The nanobody covered a largely helical face of CsgE, the bacterial curli production assembly/transport component, where exposed hydrophobic side chains lay among charged ones. All structures and outcomes described here were computed, so they are predictions of binding and not measurements.

Target sequence: MLKKLILLVLLFTPVSQADEIELGGMVLDRTISRFGKDFFFYYTSYWRDIPSTNGITVVIHEQVYPQAGTYLWVEMEQTKIFQTYFGRRQNDVKKMAEKAILISINEVARVKADSVFDTPQDNNF

Starting nanobody (VHH) sequence: EVQLVESGGGLVQTGGSLRLSCTASGSISSFLVMGWYRQVPGTQYELVAGIFSSGTTYYEDSVKGRFTISRDNAKNTLYLQMNSLKPEDTGMYYCAGLLRGSGRWSWGQGTQVTVSS

The two are predicted to dock like this:
């Protein structure tokens, strides 16, 4: 009785909340800086809403230049689809992630050869 | 389900302007992203301009500086102001929105834009 209750409490703790693995496509985190981790966070929070991502791999890369800032790029299926440079004083990370997602939506349609745009129907209203 | 209806297309001379409107049957705040897509017959759709719910915008390189996307949440309407139009801008223009949390797009029926020389 008591051991089962303790086990249920331990199972209730989110032991499996280790990674940000998305349903469908994968987004791999190769970022280093706080700005890079924030970009990854925003990007993945939007990525979940993009349809037809199964089998697609995204890698978010970063090169940090001390005193100058960071160079960040998004690679989808071995193609660089977005890149940006953050200065040390700039805080547009969410805006840059949103731009990257807008580009990613278009790129997913191209990679899949299954256009999300083929669903605008024959207009049977 | 939120339905989208475009208007404002038509025939215009090179250098002219048009404003496209897209009115939603429900709240456009339900969309994470809205955008304008265009198609030349026999080709793939291409994103012309997009806008995030936050107001962040994106423009295809060929329209930067000429087109402006905007939203009016109170009117449930998305706009595309198209200036300095070129014959290359000719095509069917579609309003589209990605519903928050569903992974599902809503599409309009399209409005024709024809730019004559």

Residues are numbered sequentially along each chain, without an antibody numbering scheme. In the starting model, the binder's CDR2 lay along the target helix running through K95, E98, K99, L102 and I103. CDR1 and CDR3 reached the target's D49 on a second helix, and also touched L102 and I105, respectively. Framework aromatics rested against the target's F117. Each trial made one substitution in the template, meaning the leading design at that point, and was judged against it.

## Trial 1: G103M

With G103M in CDR3, predicted binding was weaker. The glycine had only grazed the target's D49 and P51, and with methionine in its place the model could not position the binder reliably. Glycine allows backbone angles that other residues resist, so the loop may have needed that freedom, or may have lacked room for a side chain. The starting design remained the template.

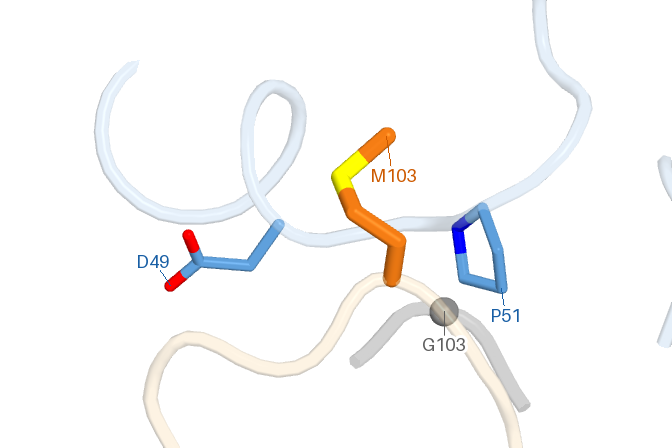
G103M near the target's D49 and P51, with the old residue in gray, the new side chain in orange and target residues in blue. Dashes in these pictures mark polar contacts in a single prediction; a bond that most other predictions lack is treated as absent in the text.

## Trial 2: F52M

The CDR2 substitution F52M was predicted to bind more tightly. Phenylalanine had lain against the target's Y46, E98, I101 and L102, bridging the two helices. Methionine kept these partners except I101, and elsewhere the binder's framework Y45 lost touch with the target's F117. The gain therefore did not come from touching more residues. A flexible, nonpolar chain perhaps settled between the helices more comfortably than a rigid ring. F52M was carried forward in the new template.

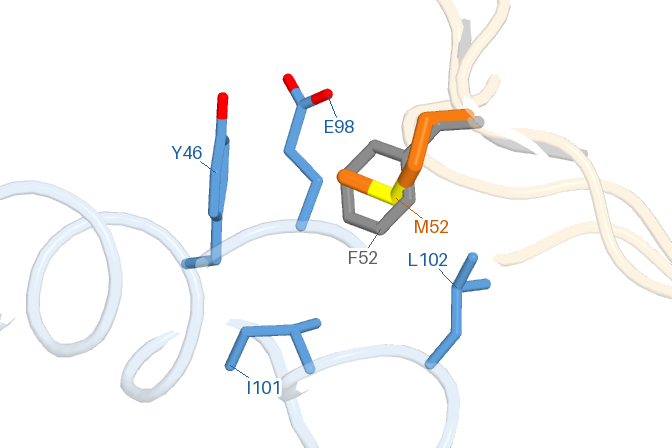
F52M among the target's Y46, E98, I101 and L102.

## Trial 3: W105I

W105I, in CDR3, came out behind in the prediction. The tryptophan had spanned the target's P51 and I105, whereas isoleucine reached only P51, and the binder moved on the target. A backbone hydrogen bond from the binder's G101 to the target's D49, which came and went between models, appeared here without making up the loss. Isoleucine is hydrophobic too, so the likely shortfall was the reach and breadth of the indole ring. Tryptophan was kept.

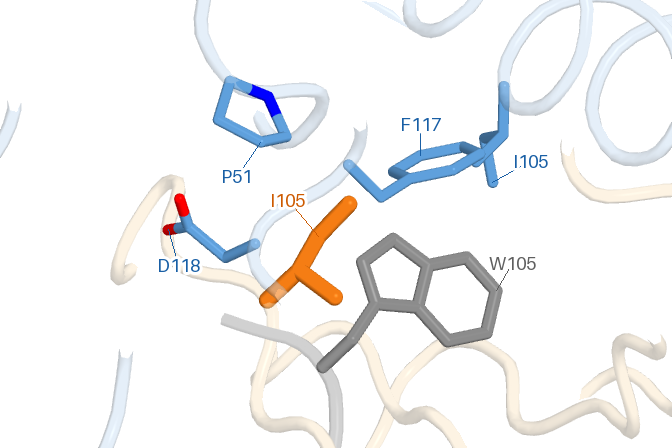
W105I with the target's P51, I105, F117 and D118.

## Trial 4: S54H

The calculation strongly disfavored S54H in CDR2. The serine had formed a hydrogen bond with the target's E98, and the histidine variant had no dependable placement on the target. Histidine can also donate a hydrogen bond, but its ring is bulkier and holds the donor farther from the backbone. The site probably suited the short reach of a hydroxyl, and the template kept its serine.

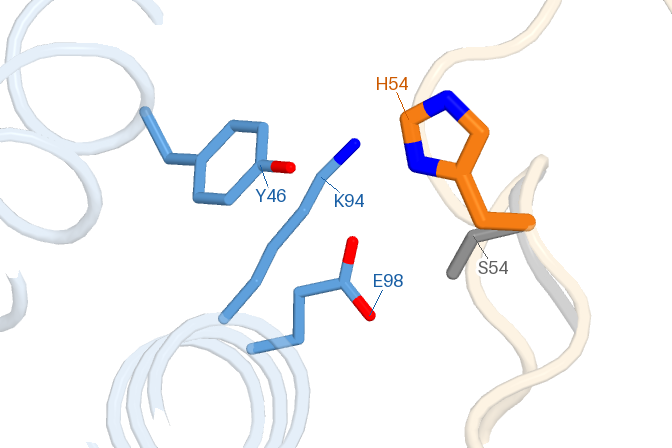
S54H, with the variant overlaid on the earlier design's pose, beside the target's Y46, K94 and E98.

## Trial 5: S30R

S30R in CDR1 left predicted binding essentially unchanged. Neither serine nor arginine made a lasting contact with the target, although the intermittent hydrogen bond between the binder's G101 backbone and the target's D49 showed up again. A long, charged side chain usually gains little when no partner is within reach. The substitution was not adopted.

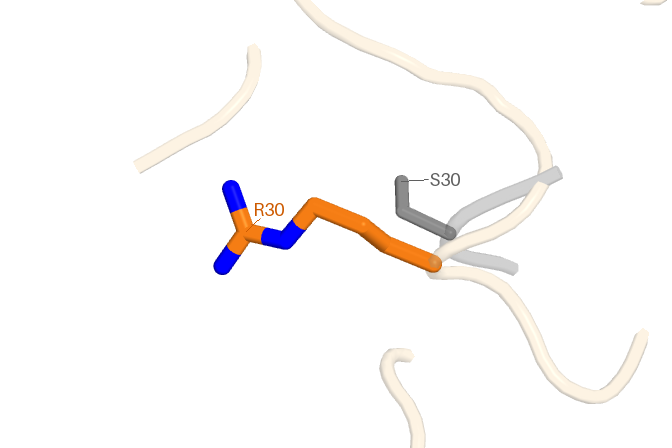
S30R, with no target residue close enough to be drawn.

## Trial 6: T57D

The prediction put T57D, in CDR2, about level with the template. Threonine had only brushed the target's K99 and L102. With aspartate, the position made a backbone hydrogen bond to K99, while the binder's L32 lost its contact with the target's D49. An acid beside a lysine looks attractive, but no salt bridge emerged, and a bond made through the backbone does not require a particular side chain. The small gain and loss may have offset each other, and threonine stayed.

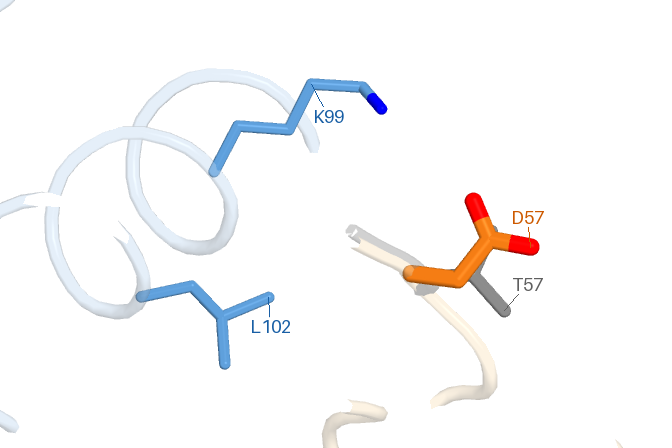
T57D beside the target's K99 and L102.

## Trial 7: L98Y

Predicted binding was much weaker with L98Y in CDR3. The leucine had rested against the target's D49, and with tyrosine the model found no convincing arrangement of the complex. Although aspartate is charged, the carbon portion of its side chain can sit against an aliphatic neighbor. A longer, flat aromatic group may have been too much for that space. The template was unchanged.

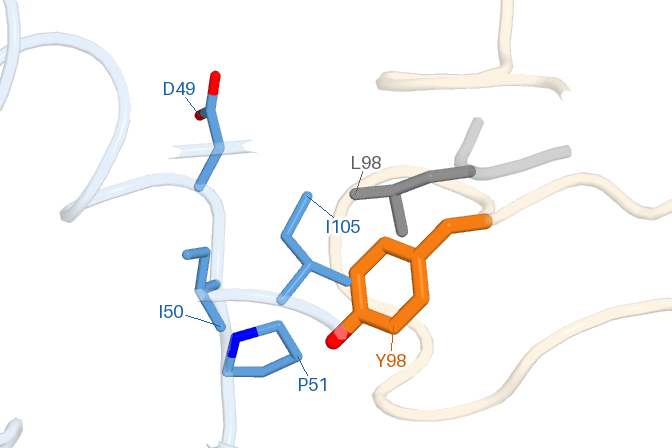
L98Y with the target's D49, I50, P51 and I105.

## Trial 8: G101Y

G101Y, also in CDR3, was expected to hurt binding severely. In this template the glycine made only glancing contact with the target's D49, though its backbone had hydrogen-bonded to that residue in related models. The tyrosine variant could not be docked with any certainty. A large ring plausibly crowded this close approach or altered the turn of the loop. Glycine was retained.

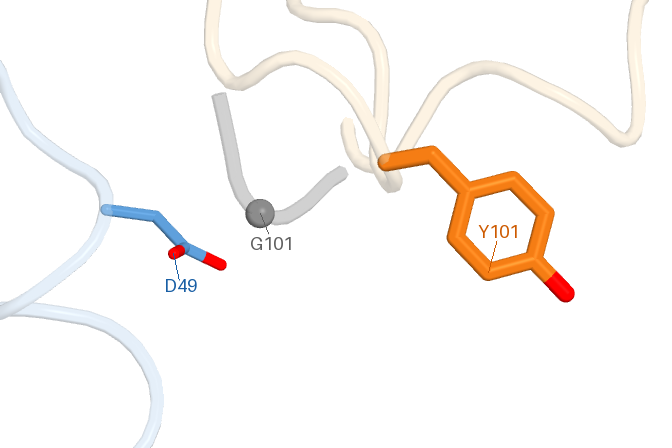
G101Y, with the variant overlaid on the earlier design's pose, near the target's D49.

## Trial 9: M52Y

M52Y came out far behind in the prediction. The binder's methionine had nestled against the target's Y46, E98 and L102, and tyrosine left the position of the whole binder uncertain. Phenylalanine had been accommodated here at the start, so an aromatic ring alone was an unlikely explanation. Tyrosine's hydroxyl adds length and a polar group that is costly to bury, and either could have spoiled the fit. Methionine remained in the template.

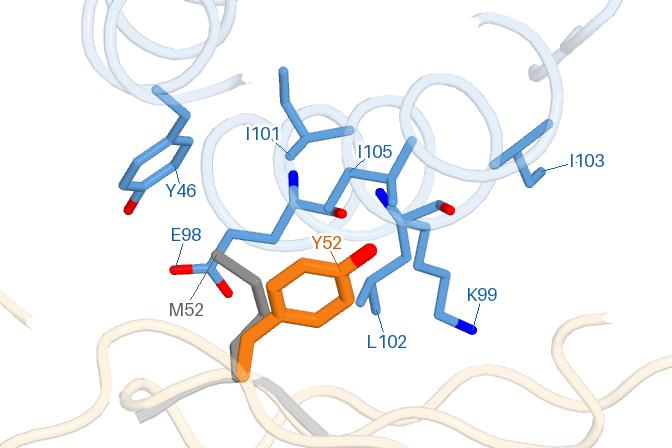
M52Y, with the variant overlaid on the earlier design's pose, among target residues including Y46, E98, I101 and L102.

## Trial 10: L32K

The variant carrying L32K in CDR1 was predicted to bind far more weakly. Leucine had leaned on the target's Y46 and D49, while the lysine variant settled into no trustworthy binding mode. Lysine could in principle have paired with D49, but it gave up a branched nonpolar surface suited to the ring of Y46 and brought a charge that prefers water. Those costs apparently dominated, and leucine was kept.

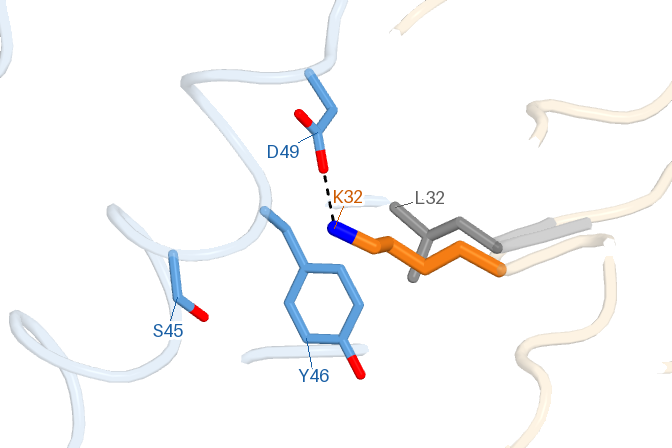
L32K near the target's S45, Y46 and D49.

## Trial 11: V33I

V33I in CDR1 was favored by the calculation. Valine had touched the target's L102 and I105, whereas isoleucine contacted only I105, and the binder's L98 gained a contact with the target's P51. Isoleucine retains valine's branch next to the backbone and adds one carbon. That modest extension may have improved the fit against I105 and helped seat CDR3. V33I joined F52M in the template.

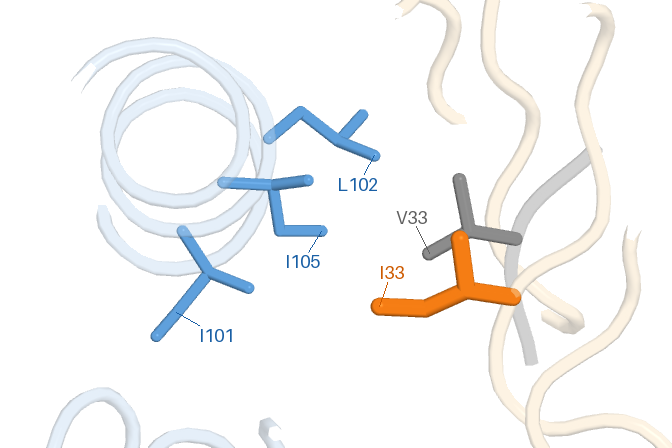
V33I beside the target's I101, L102 and I105.

## Trial 12: G101R

With G101R in CDR3, predicted binding fell sharply. In the current template the glycine backbone was hydrogen-bonded to the target's D49. Arginine offered a complementary charge, yet the model could no longer locate the binder with assurance. Since tyrosine had fared similarly, the simplest reading was that this position needed glycine's small size or flexibility, whatever the chemistry of the replacement. The template stood.

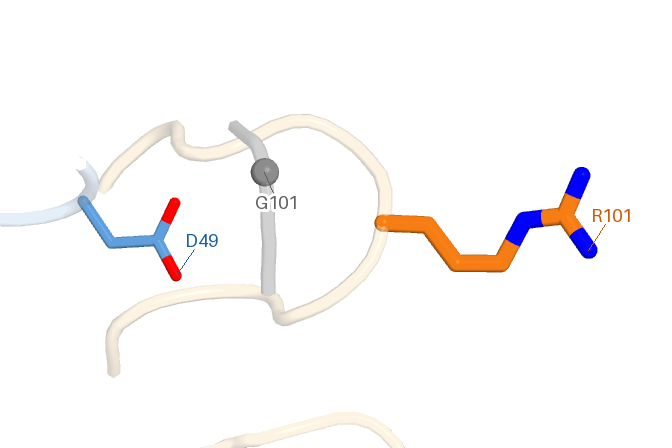
G101R, with the variant overlaid on the earlier design's pose, near the target's D49.

## Trial 13: W105A

The CDR3 substitution W105A was heavily disfavored by the calculation. Tryptophan had covered the target's P51 and I105, but alanine held no consistent contact. The binder changed position, and its L32 came away from the target's D49. Together with the milder predicted loss for isoleucine, this suggested that a large side chain here helped anchor the binder's orientation. Tryptophan again stayed.

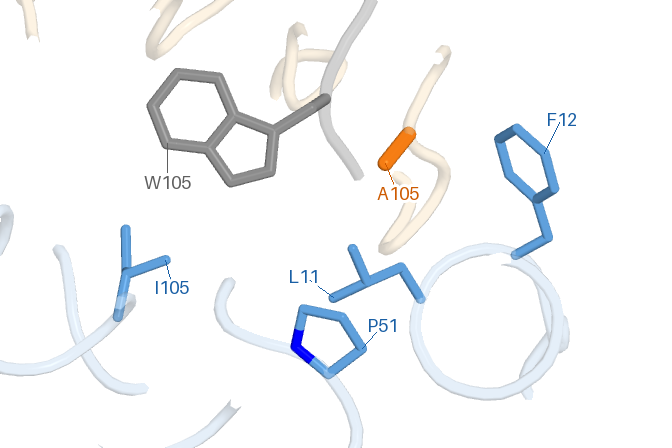
W105A with the target's L11, F12, P51 and I105.

## Trial 14: I33L

I33L in CDR1 was predicted to bind much more weakly. Leucine kept isoleucine's contact with the target's I105 and added L102, while the binder's L98 lost the target's P51. These changes alone did not explain so large a drop, since the valine design had shown a similar pattern. Shape was a plausible cause: valine and isoleucine both branch at the beta carbon, whereas leucine branches one carbon farther out. Isoleucine was retained.

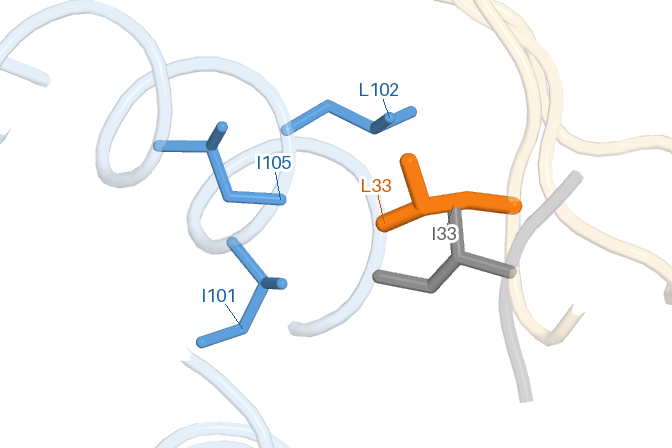
I33L beside the target's I101, L102 and I105.

## Trial 15: S54R

S54R in CDR2 was expected to hurt binding greatly. It removed the serine that hydrogen-bonded to the target's E98, and no credible complex emerged with arginine. A salt bridge to E98 was conceivable, but arginine would have needed much more room, and the target's K94 was nearby with a like charge. As with histidine, excess size was the likely problem. Serine was kept.

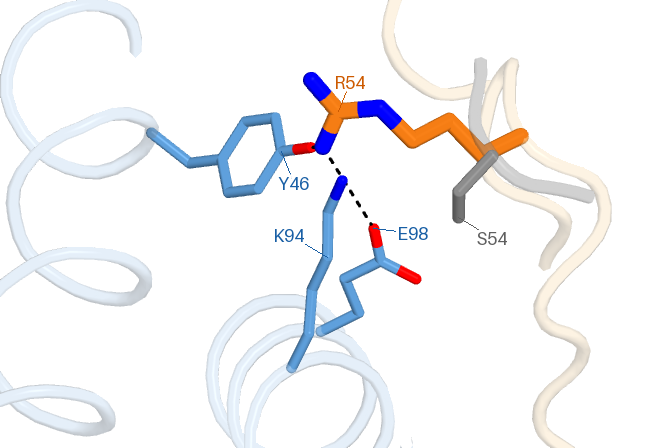
S54R near the target's Y46, K94 and E98.

## Trial 16: Y58N

Predicted binding was stronger with Y58N in CDR2. Tyrosine had lain against the target's L102 and I103 and hydrogen-bonded to N106. Asparagine preserved the contacts with L102 and I103 but lost the hydrogen bond, and the binder's framework E60 bonded to N106 instead. Removing the ring may have let this edge of the nanobody settle more favorably, with a neighbor taking over the polar role. Y58N was added to the template.

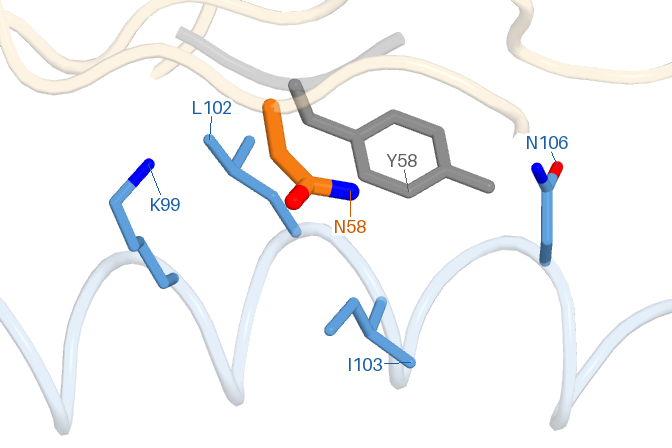
Y58N with the target's K99, L102, I103 and N106.

## Trial 17: N58S

N58S made no appreciable difference to predicted binding. Serine still touched the target's L102 but, unlike asparagine, did not reach I103. The I103 contact thus seemed dispensable, and the benefit over tyrosine more likely came from smaller size than from anything specific to the amide. Asparagine remained in the template.

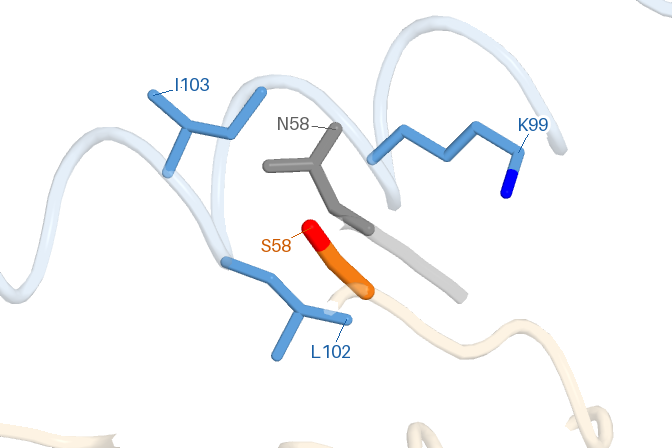
N58S beside the target's K99, L102 and I103.

## Trial 18: L98W

L98W in CDR3 came out well behind the template, a large predicted loss. Leucine by now fitted against the target's D49, I50 and P51. Tryptophan kept D49 and P51 but lost I50, and the hydrogen bond from the binder's G101 backbone to D49 disappeared. Like tyrosine before it, the aromatic side chain was probably too bulky, here perhaps displacing the surrounding loop. Leucine was retained.

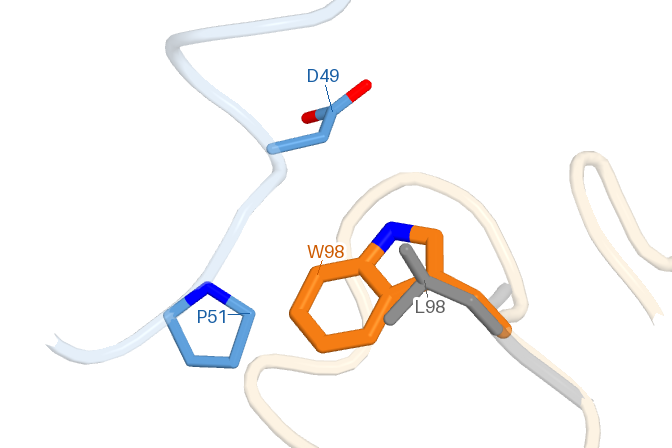
L98W near the target's D49 and P51, with the old binder overlaid on the new pose.

## The resulting design

The best design overall carried V33I, F52M and Y58N. It was predicted to bind far more tightly than the starting nanobody, and its interface was modelled with confidence.

Final sequence: EVQLVESGGGLVQTGGSLRLSCTASGSISSFLIMGWYRQVPGTQYELVAGIMSSGTTNYEDSVKGRFTISRDNAKNTLYLQMNSLKPEDTGMYYCAGLLRGSGRWSWGQGTQVTVSS

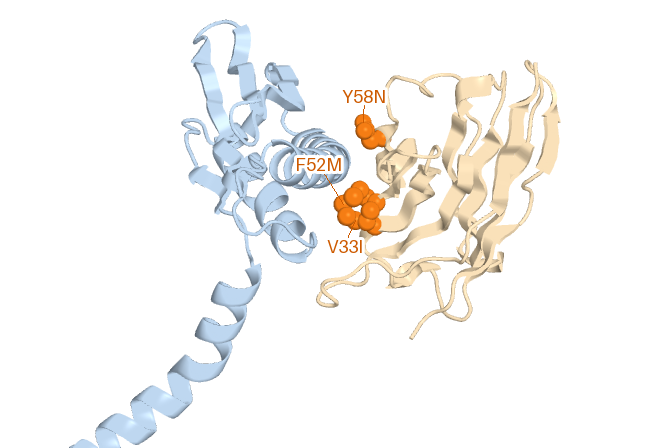
The whole final complex, with the target in pale blue, the binder in pale orange and the side chains that differ from the start as orange spheres.

## What this target wants from a binder

The predictions favored closely fitted hydrophobic side chains across the two target helices. On the binder, this meant leucine at 32 against the target's Y46 and D49, isoleucine at 33 against I105, and flexible methionine at 52 against Y46, E98 and L102. In CDR3, it meant leucine at 98 against the target's D49, I50 and P51, and a broad tryptophan at 105 across P51 and I105.

Among polar contacts, they favored a small serine at binder position 54 for the target's E98, and glycine at 101, whose backbone bonded to D49. Glycine was also preferred to methionine at 103. A small polar residue at 58, asparagine or serine, suited the edge by the target's L102, with the binder's E60 reaching N106 in the final model. That model also had the binder's T56 bonded to E98, its T57 backbone to K99, and its R100 in a salt bridge with D49. Framework Q44 met the target's A113, and L47 met I105 and N106. Of these supporting positions only 57 was varied, and like 30, it was indifferent to the one substitution tried.

The calculations disfavored aromatics at binder position 98, tyrosine at 52, leucine at 33, large side chains at 54 or 101, and smaller ones at 105. They also gave no reward for placing a positive charge at 32, 54 or 101, despite the target's nearby acids. On this surface, the predictions favored side chains of fitting size and shape over added bulk or charge.